# Minibinder design review: HPr family phosphocarrier protein

The target is an HPr family phosphocarrier protein from Pseudomonadota.

Target sequence: MDTLKYLRTTSIVNRRGLHARAAAKLASLASGFKVCITVSANGVSAPANSIMSLMLLAAGPGDVIQFEGKGAEAERVIPLLVALVESGFEEDHEGVNRHGCEYH

Starting binder sequence: SDNDPKERARLTKQLQAVLARLRKKDLDEGLVTEEEVPAEAAPVARQAQSVLKRIKSPRALARYIRKLAAVVDN

Predicted structure:
């Protein structure tokens, strides 16, 4: 059981992808827990708590991104990270400037 | 040209230029402190070398660099 990996896969949905502010939000969330989460995309892997390493994944709109971790803490945290990704890092609702007419 | 060391060297310089812009963008947006950025620079350099070892084709490396630049510059 303790050696079981917890894996979740999702896709980037925001226009800017895993850019600096998105990576910072993800790293900040992951750093709030005592857990090691590995994030993978484009054949590259990064620790979830490293902003610059996350940006090196080069994950843009539509790219598949995978979270991997071990243990109960990872099982609890990974769904939160997935939710952040699927929300577009909470930014496309604000960052799309089409005369301010943004809707979900 | 697949095994062209000159093309790979040129792409490596482009990757390094994008990485330099990435560090500057993090500082400009106030997402990290200067203490945090230097601490992350060594892992980023190591990560960049890992990417270069994994992506051998100049065509694939150019595609990766384009995607990375879009993330950094957008």
């Amino acid at each position: 059981m303790d050696t079981l990996k917890y894996l979740r896969t999702t896709s980037i949905v925001n226009r800017r992808g895993l850019h600096a502010r998105a990576a910072a939000k993800l790293a900040s969330l992951a750093s709030g827990f005592k857990v090691c989460i590995t994030v993978s995309a484009n054949g590259v892997s990064a620790p979830a708590n490293s902003i610059m390493s996350l940006m090196l994944l080069a994950a843009g709109p539509g790219d598949v991104i995978q979270f991997e971790g071990k243990g109960a803490e990872a099982e609890r945290v990974i769904p939160l990270l997935v939710a952040l990704v699927e929300s577009g890092f909470e930014e496309d609702h604000e960052g799309v400037n089409r005369h301010g007419c943004e809707y979900h | 040209s697949d095994n062209d060391p000159k093309e790979r060297a040129r792409l490596t310089k482009q990757l390094q230029a994008v990485l330099a812009r990435l560090r500057k963008k993090d500082l400009d947006e106030g997402l990290v402190t200067e203490e945090e950025v230097p601490a992350e620079a060594a892992p980023v350099a190591r990560q960049a070398q890992s990417v270069l070892k994994r992506i051998k084709s100049p065509r694939a490396l150019a595609r990766y660099i384009r995607k990375l630049a879009a993330v950094v510059d957008n």

All structures and binding effects described here are computed predictions, not measurements.

## 1. Pro43→Thr and Val71→Ala

Pro43→Thr with Val71→Ala is predicted to weaken binding, so the starting design remains the current lead. Val71, in the binder's third helix, rests against target His19 and Ala58, while Pro43 in helix 2 has no lasting contact. Alanine may be too short to preserve that packing, but the mutant cannot be placed reliably on the target, and either mutation could be responsible.

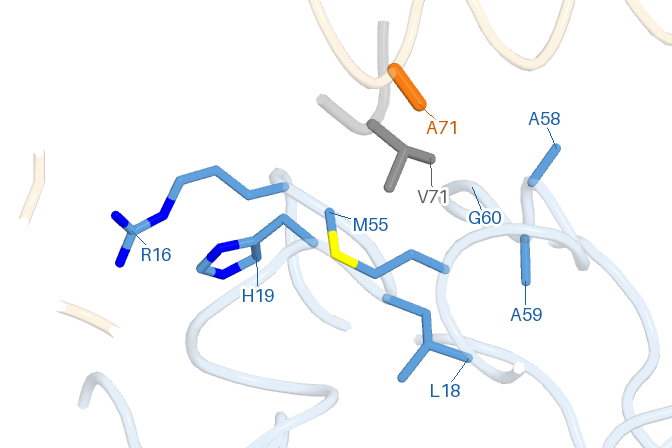
Val71→Ala near target His19, Met55 and Ala58, with the old side chain gray, the new one orange and target residues blue. Only one of the repeated predictions is pictured each time, with dashes for its possible hydrogen bonds; only those that persist from model to model count as bonds in the text.

## 2. Glu29→Ala and Val32→Ala

Glu29→Ala and Val32→Ala leave predicted binding about the same and are not kept. Helix 1 loses the salt bridge from Glu29 to target Arg21, and loop residue 32 loses a glancing contact with target Ile51. Neither interaction appears essential.

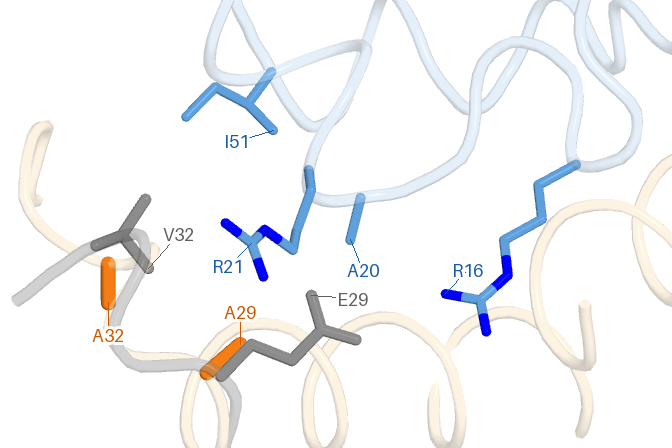
Glu29→Ala and Val32→Ala beside target Arg16, Ala20, Arg21 and Ile51.

## 3. Glu40→Pro

Glu40→Pro performs much like the current lead in silico and is set aside. Neither side chain engages the target consistently from this helix 2 position, and even proline's constrained backbone seems tolerated.

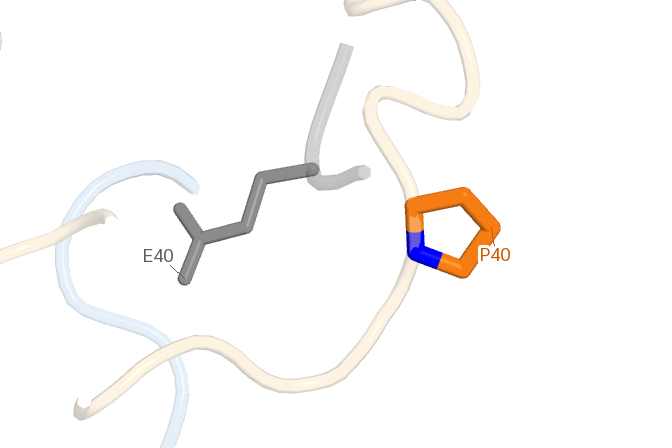
Glu40→Pro, with the old binder overlaid on the new pose and no target residue close enough to draw.

## 4. Asp26→Leu

Asp26→Leu is predicted to boost binding greatly, and the mutant becomes the current lead. From helix 1, aspartate only grazes target Ala20, Ile51, Met52 and Met55, whereas leucine packs against all four. The likely benefit is that a hydrocarbon side chain covers this nonpolar patch without the cost of stripping water from a charge.

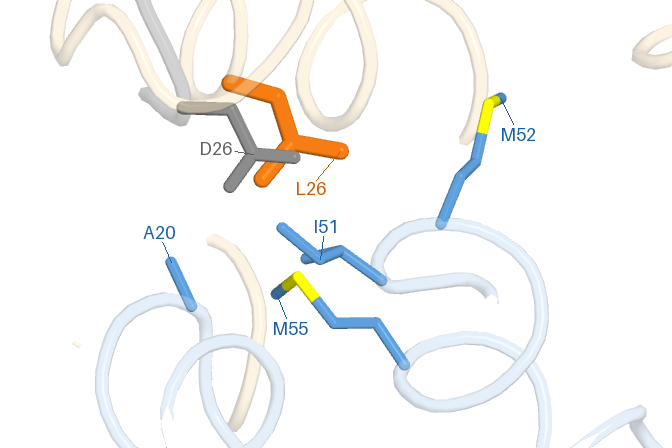
Asp26→Leu among target Ala20, Ile51, Met52 and Met55.

## 5. Leu68→Tyr

Leu68→Tyr brings a large predicted loss, so leucine stays. In helix 3, Leu68 lies against target Leu56 and Ala58. Tyrosine also reaches target Met55, and binder Asn74 gains packing with target Arg16, but binder Leu26 loses its contact with Met55. Tyrosine may disturb the neighboring fit or place its hydroxyl in unsuitable, nonpolar surroundings.

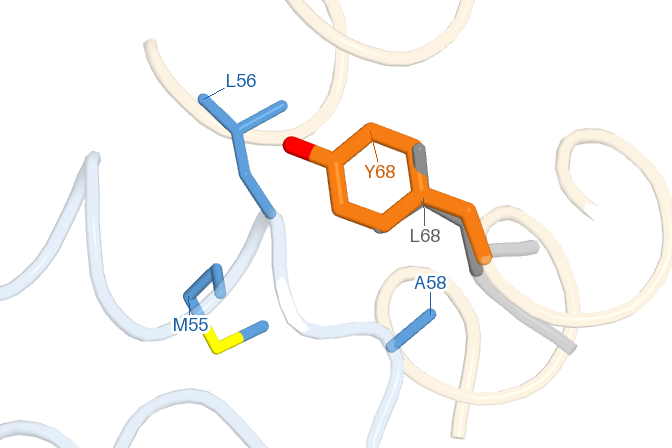
Leu68→Tyr beside target Met55, Leu56 and Ala58.

## 6. Leu26→Gln, Gln47→Ile and Leu68→Val

With Leu26→Gln, Gln47→Ile and Leu68→Val, the modelled interaction gets much weaker, and all three are dropped. Gln26 retains target Ile51 and Met52 but gives up Ala20 and Met55. The shorter Val68 hardly reaches the target, and binder Tyr64 stops packing against target Leu56.

New contacts do not compensate: Ile47 in helix 2 adds target Ala46 and Ser53, binder Glu40 hydrogen-bonds to target Ser50, and binder Val71 meets target Met55. Poorer nonpolar coverage at 26 and 68 is a plausible cause, though no mutation is isolated.

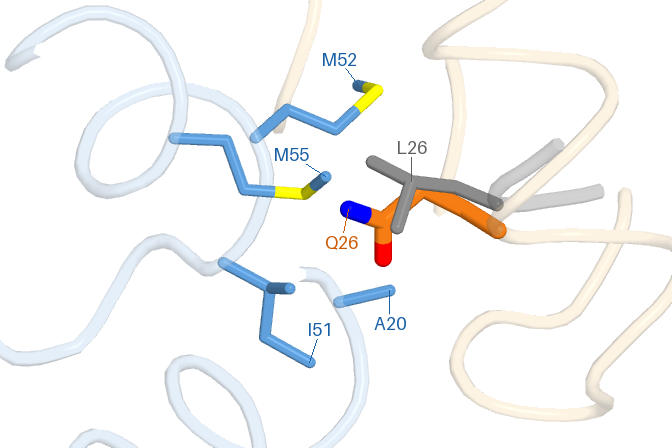
Leu26→Gln with target Ala20, Ile51, Met52 and Met55.

## 7. Leu22→Ser, Arg54→Ala and Lys67→His

The mutant carrying Leu22→Ser, Arg54→Ala and Lys67→His underperforms in silico and is discarded. Each helix gives something up. Ser22 loses most of leucine's packing against target Met52, Met55 and Leu56, Ala54 loses the hydrogen bond to the backbone of target Gly43, and His67 loses the salt bridge to target Asp63. Any of these could contribute.

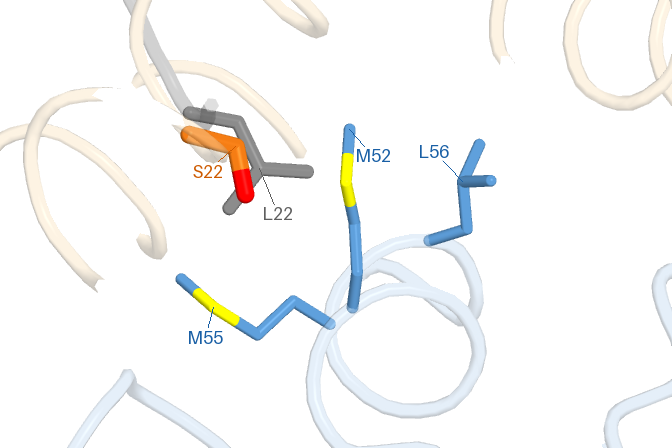
Leu22→Ser near target Met52, Met55 and Leu56.

## 8. Leu26→Glu

Leu26→Glu is predicted to diminish binding sharply, and the current lead stands. Of leucine's target partners, glutamate keeps only Met52, and binder Leu31 also loses contact with target Ala24. Together with the aspartate and glutamine results, this suggests that position 26 needs nonpolar character as well as reach.

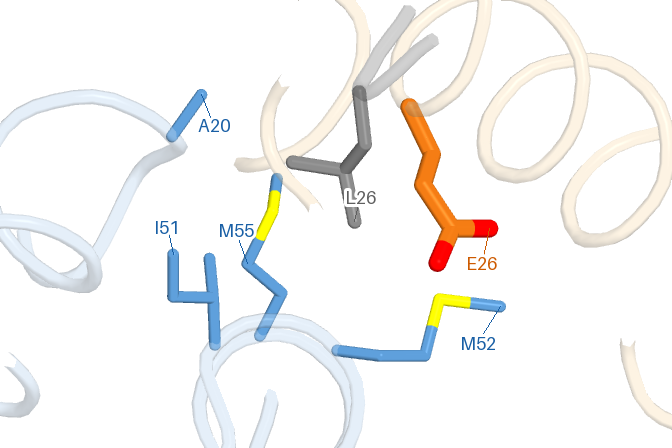
Leu26→Glu facing target Ala20, Ile51, Met52 and Met55.

## 9. Arg23→Glu and Ile55→Met

Arg23→Glu plus Ile55→Met yields a predicted gain, and both enter the current lead. Their own contacts explain little: residue 23 in helix 1 skims target Met52 before and after, and the binder's new loop Met55 only brushes target Asn42.

Elsewhere, binder Glu40 gains a hydrogen bond to target Ser50 and packing with target Met52. Binder Val44 settles against target Leu56, while binder Tyr64 loses its packing there. The benefit may therefore come from a small shift in how the binder sits.

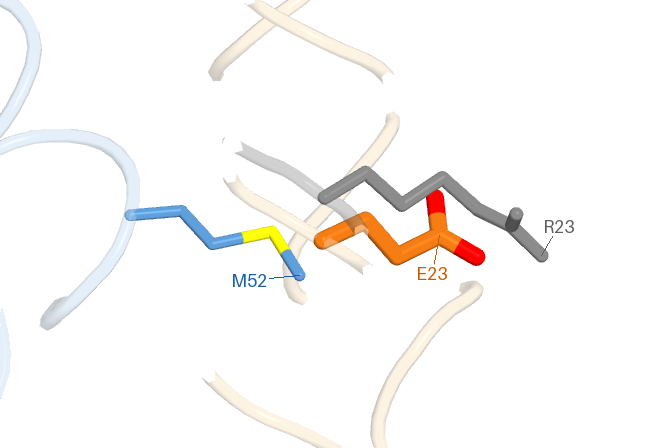
Arg23→Glu beside target Met52.

## 10. Ala45→Glu

Ala45→Glu makes no clear difference to predicted binding and is not adopted. This helix 2 position has no stable target contact with either side chain, which probably explains why it accepts a charge.

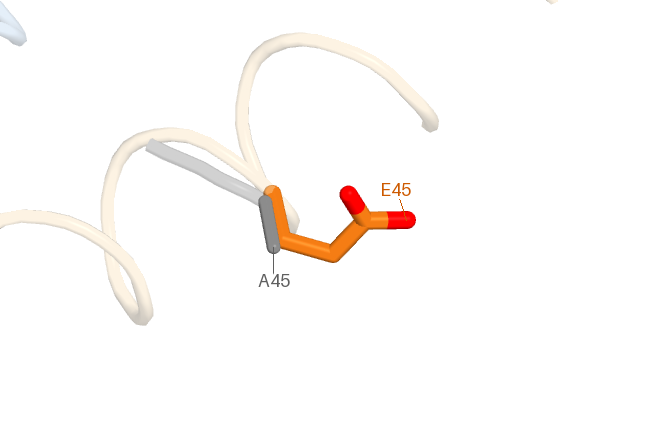
Ala45→Glu, with no target residue near enough to show.

## 11. Leu22→Met, Pro38→Lys and Arg54→Lys

Together, Leu22→Met, Pro38→Lys and Arg54→Lys are predicted to strengthen binding, and all are carried forward. Leu22 at this stage contacts target Met52 and Met55, and the longer, flexible methionine adds Leu56. In helix 2, Lys54 preserves the hydrogen bond to the backbone of target Gly43, while residue 38 still lacks a steady partner. Met22 offers the most visible explanation, but its share cannot be separated from the others.

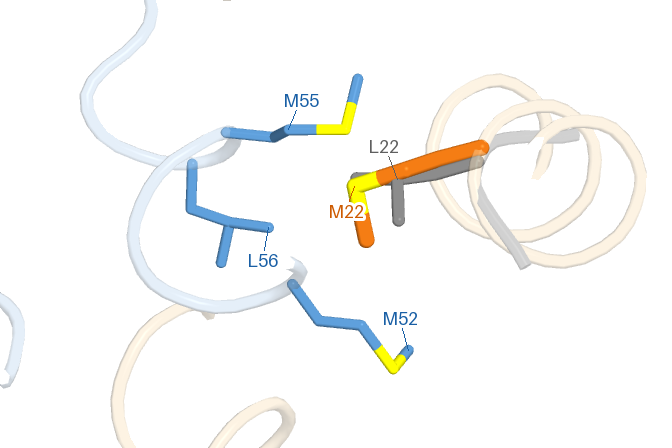
Leu22→Met alongside target Met52, Met55 and Leu56.

## 12. Val51→Ile and Tyr64→Pro

Val51→Ile with Tyr64→Pro produces a predicted loss, leaving the current lead unchanged. In helix 2, the new Ile51 keeps target Val44 and adds Leu56. Pro64, however, forfeits tyrosine's hydrogen bond to the backbone of target Leu56 and its packing with Ala58, and may distort helix 3. Binder Leu19 also loses target Leu56, while binder Glu23 gains target Met52. Proline is the likelier cause, although crowding by isoleucine remains possible.

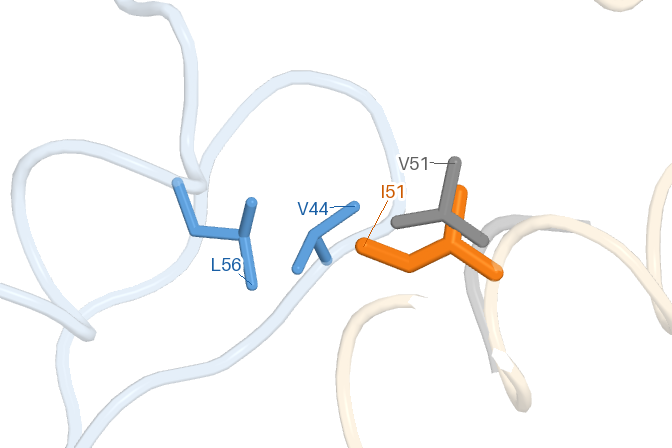
Val51→Ile next to target Val44 and Leu56.

## 13. Leu31→Val and Val72→Asp

After Leu31→Val and Val72→Asp, the modelled interaction gets far weaker, and neither is retained. Loop residue Leu31 covers target Ala20, Arg21 and Ala24, whereas valine only grazes Ala20, Ala24 and Ile51. In helix 3, residue 72 stays in marginal contact with target Met55 but now carries a charge. Binder Glu40 and Val44 also lose packing with target Met52 and Leu56, respectively. Both the shortened side chain and the charge near a nonpolar surface could be costly.

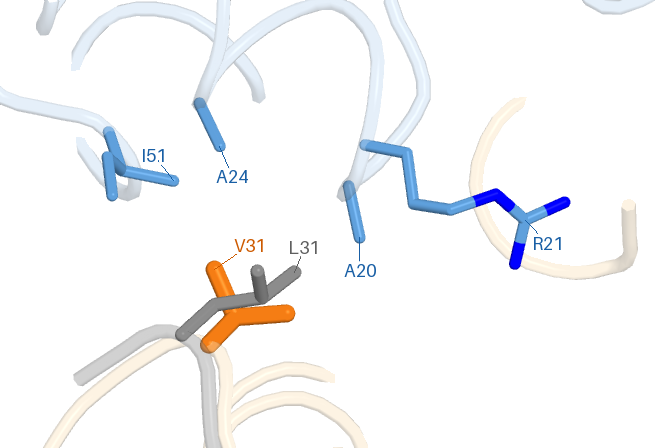
Leu31→Val near target Ala20, Arg21, Ala24 and Ile51.

## 14. Val72→Thr

Val72→Thr is roughly neutral in silico, so valine stays. The similarly shaped threonine keeps a faint contact with target Met55. Binder Glu40 loses packing with target Met52, as does binder Val71 with target His19, without evident cost. Position 72 apparently tolerates mild polarity, though that does not establish that it accepts aspartate.

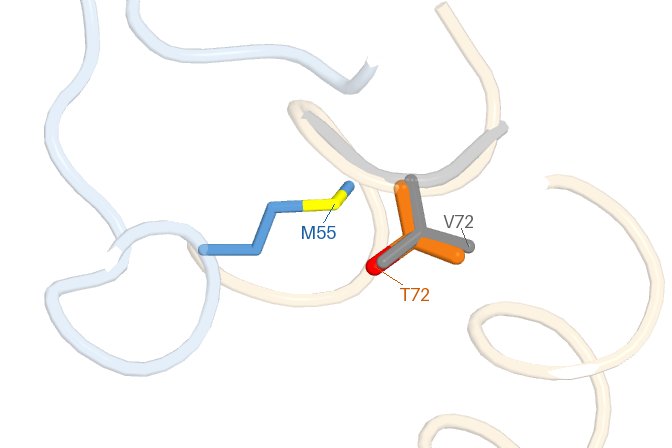
Val72→Thr beside target Met55.

## 15. Glu29→Ile and Glu40→Asp

Predicted binding holds steady with Glu29→Ile and Glu40→Asp, and the pair is left out. Asp40 maintains the hydrogen bond to target Ser50 and the packing with Met52. Ile29 trades the salt bridge with target Arg21 for a light touch on Ala20, again suggesting that this charge pair adds little.

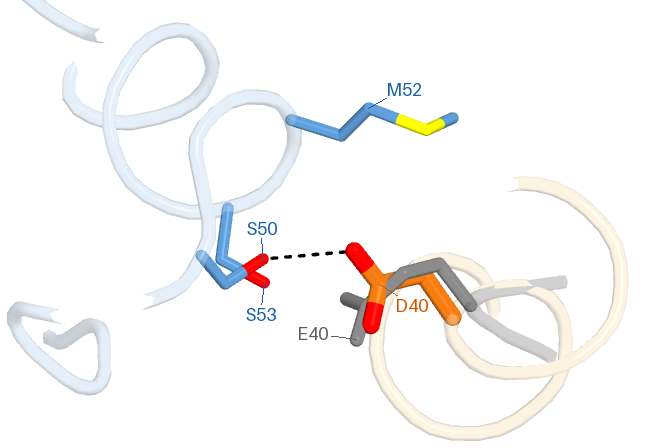
Glu40→Asp with target Ser50, Met52 and Ser53.

## 16. Glu40→Leu, Leu68→Phe and Asn74→Gln

Combining Glu40→Leu, Leu68→Phe and Asn74→Gln roughly matches the current lead in silico and does not replace it. Leu40 keeps target Met52 without bonding to Ser50. Phe68 keeps target Leu56 and exchanges Ala58 for Met55. Terminal Gln74 replaces a backbone hydrogen bond to target Arg16 with packing against Arg16 and His19, and binder Val44 loses target Leu56.

A ring thus seems acceptable at 68, pointing to tyrosine's hydroxyl as the earlier problem. The accompanying mutations and the different lead make that inference tentative.

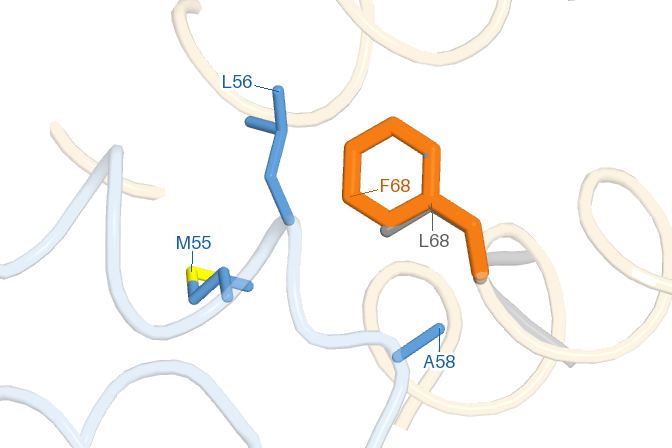
Leu68→Phe facing target Met55, Leu56 and Ala58.

## 17. Leu19→Ile and Glu40→Arg

Leu19→Ile and Glu40→Arg leave the modelled interaction about as strong, and neither is kept. In helix 1, Ile19 preserves leucine's packing against target Leu56. Arg40 still lies against target Met52 but loses the hydrogen bond to Ser50, so neither that bond nor a negative charge appears necessary here.

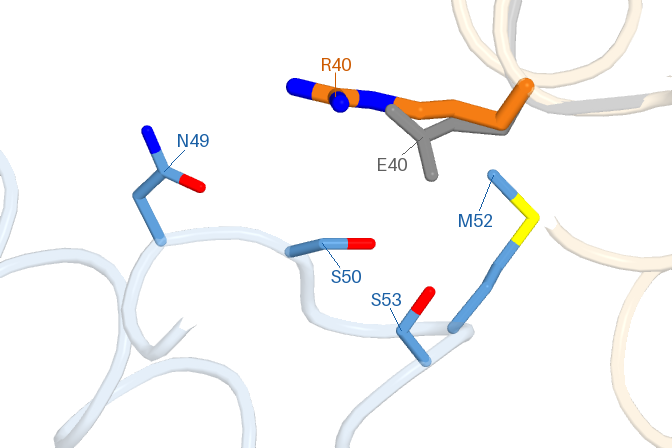
Glu40→Arg near target Asn49, Ser50, Met52 and Ser53.

## The final design

Mutant 11 is the best design overall, with far stronger predicted binding than the start. It carries Leu22→Met, Arg23→Glu, Asp26→Leu, Pro38→Lys, Arg54→Lys and Ile55→Met.

Final binder sequence: SDNDPKERARLTKQLQAVLARMEKKLLDEGLVTEEEVKAEAAPVARQAQSVLKKMKSPRALARYIRKLAAVVDN

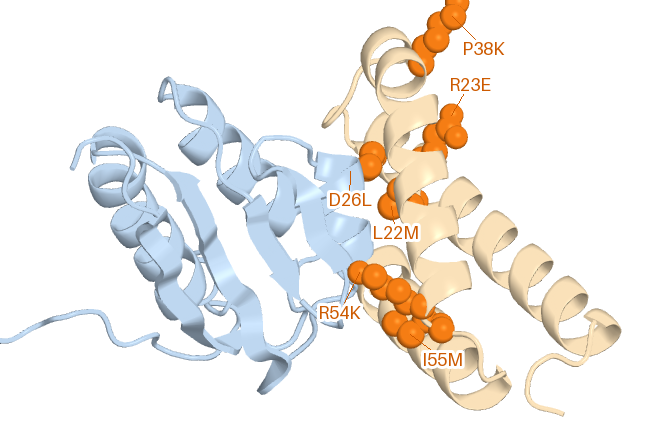
The final complex, with the target pale blue, the binder pale orange and side chains that differ from the start as orange spheres.

## What this target wants from a binder

The predictions favor nonpolar coverage of target Ala20, Ile51, Met52, Met55, Leu56 and Ala58. Leucine at binder position 26 has the clearest support, and position 68 suits leucine or possibly phenylalanine. Combined mutations suggest keeping methionine or leucine at 22, leucine at 31, tyrosine at 64 and valine at 71. Binder Glu23 and Met55 are favored together, for uncertain reasons.

Around this core, the final model has polar links from binder Gln47 to target Ser45 and Ser53, from Lys54 to target Gly43, and from Lys67 to target Asn42 and Asp63, none tested alone. Binder positions 29, 40 and 45 appear permissive.

The predictions argue most directly against an acidic side chain at 26 and tyrosine at 68. Less certainly, they disfavor glutamine at 26, smaller side chains at 22, 31, 68 or 71, proline at 64 and aspartate at 72.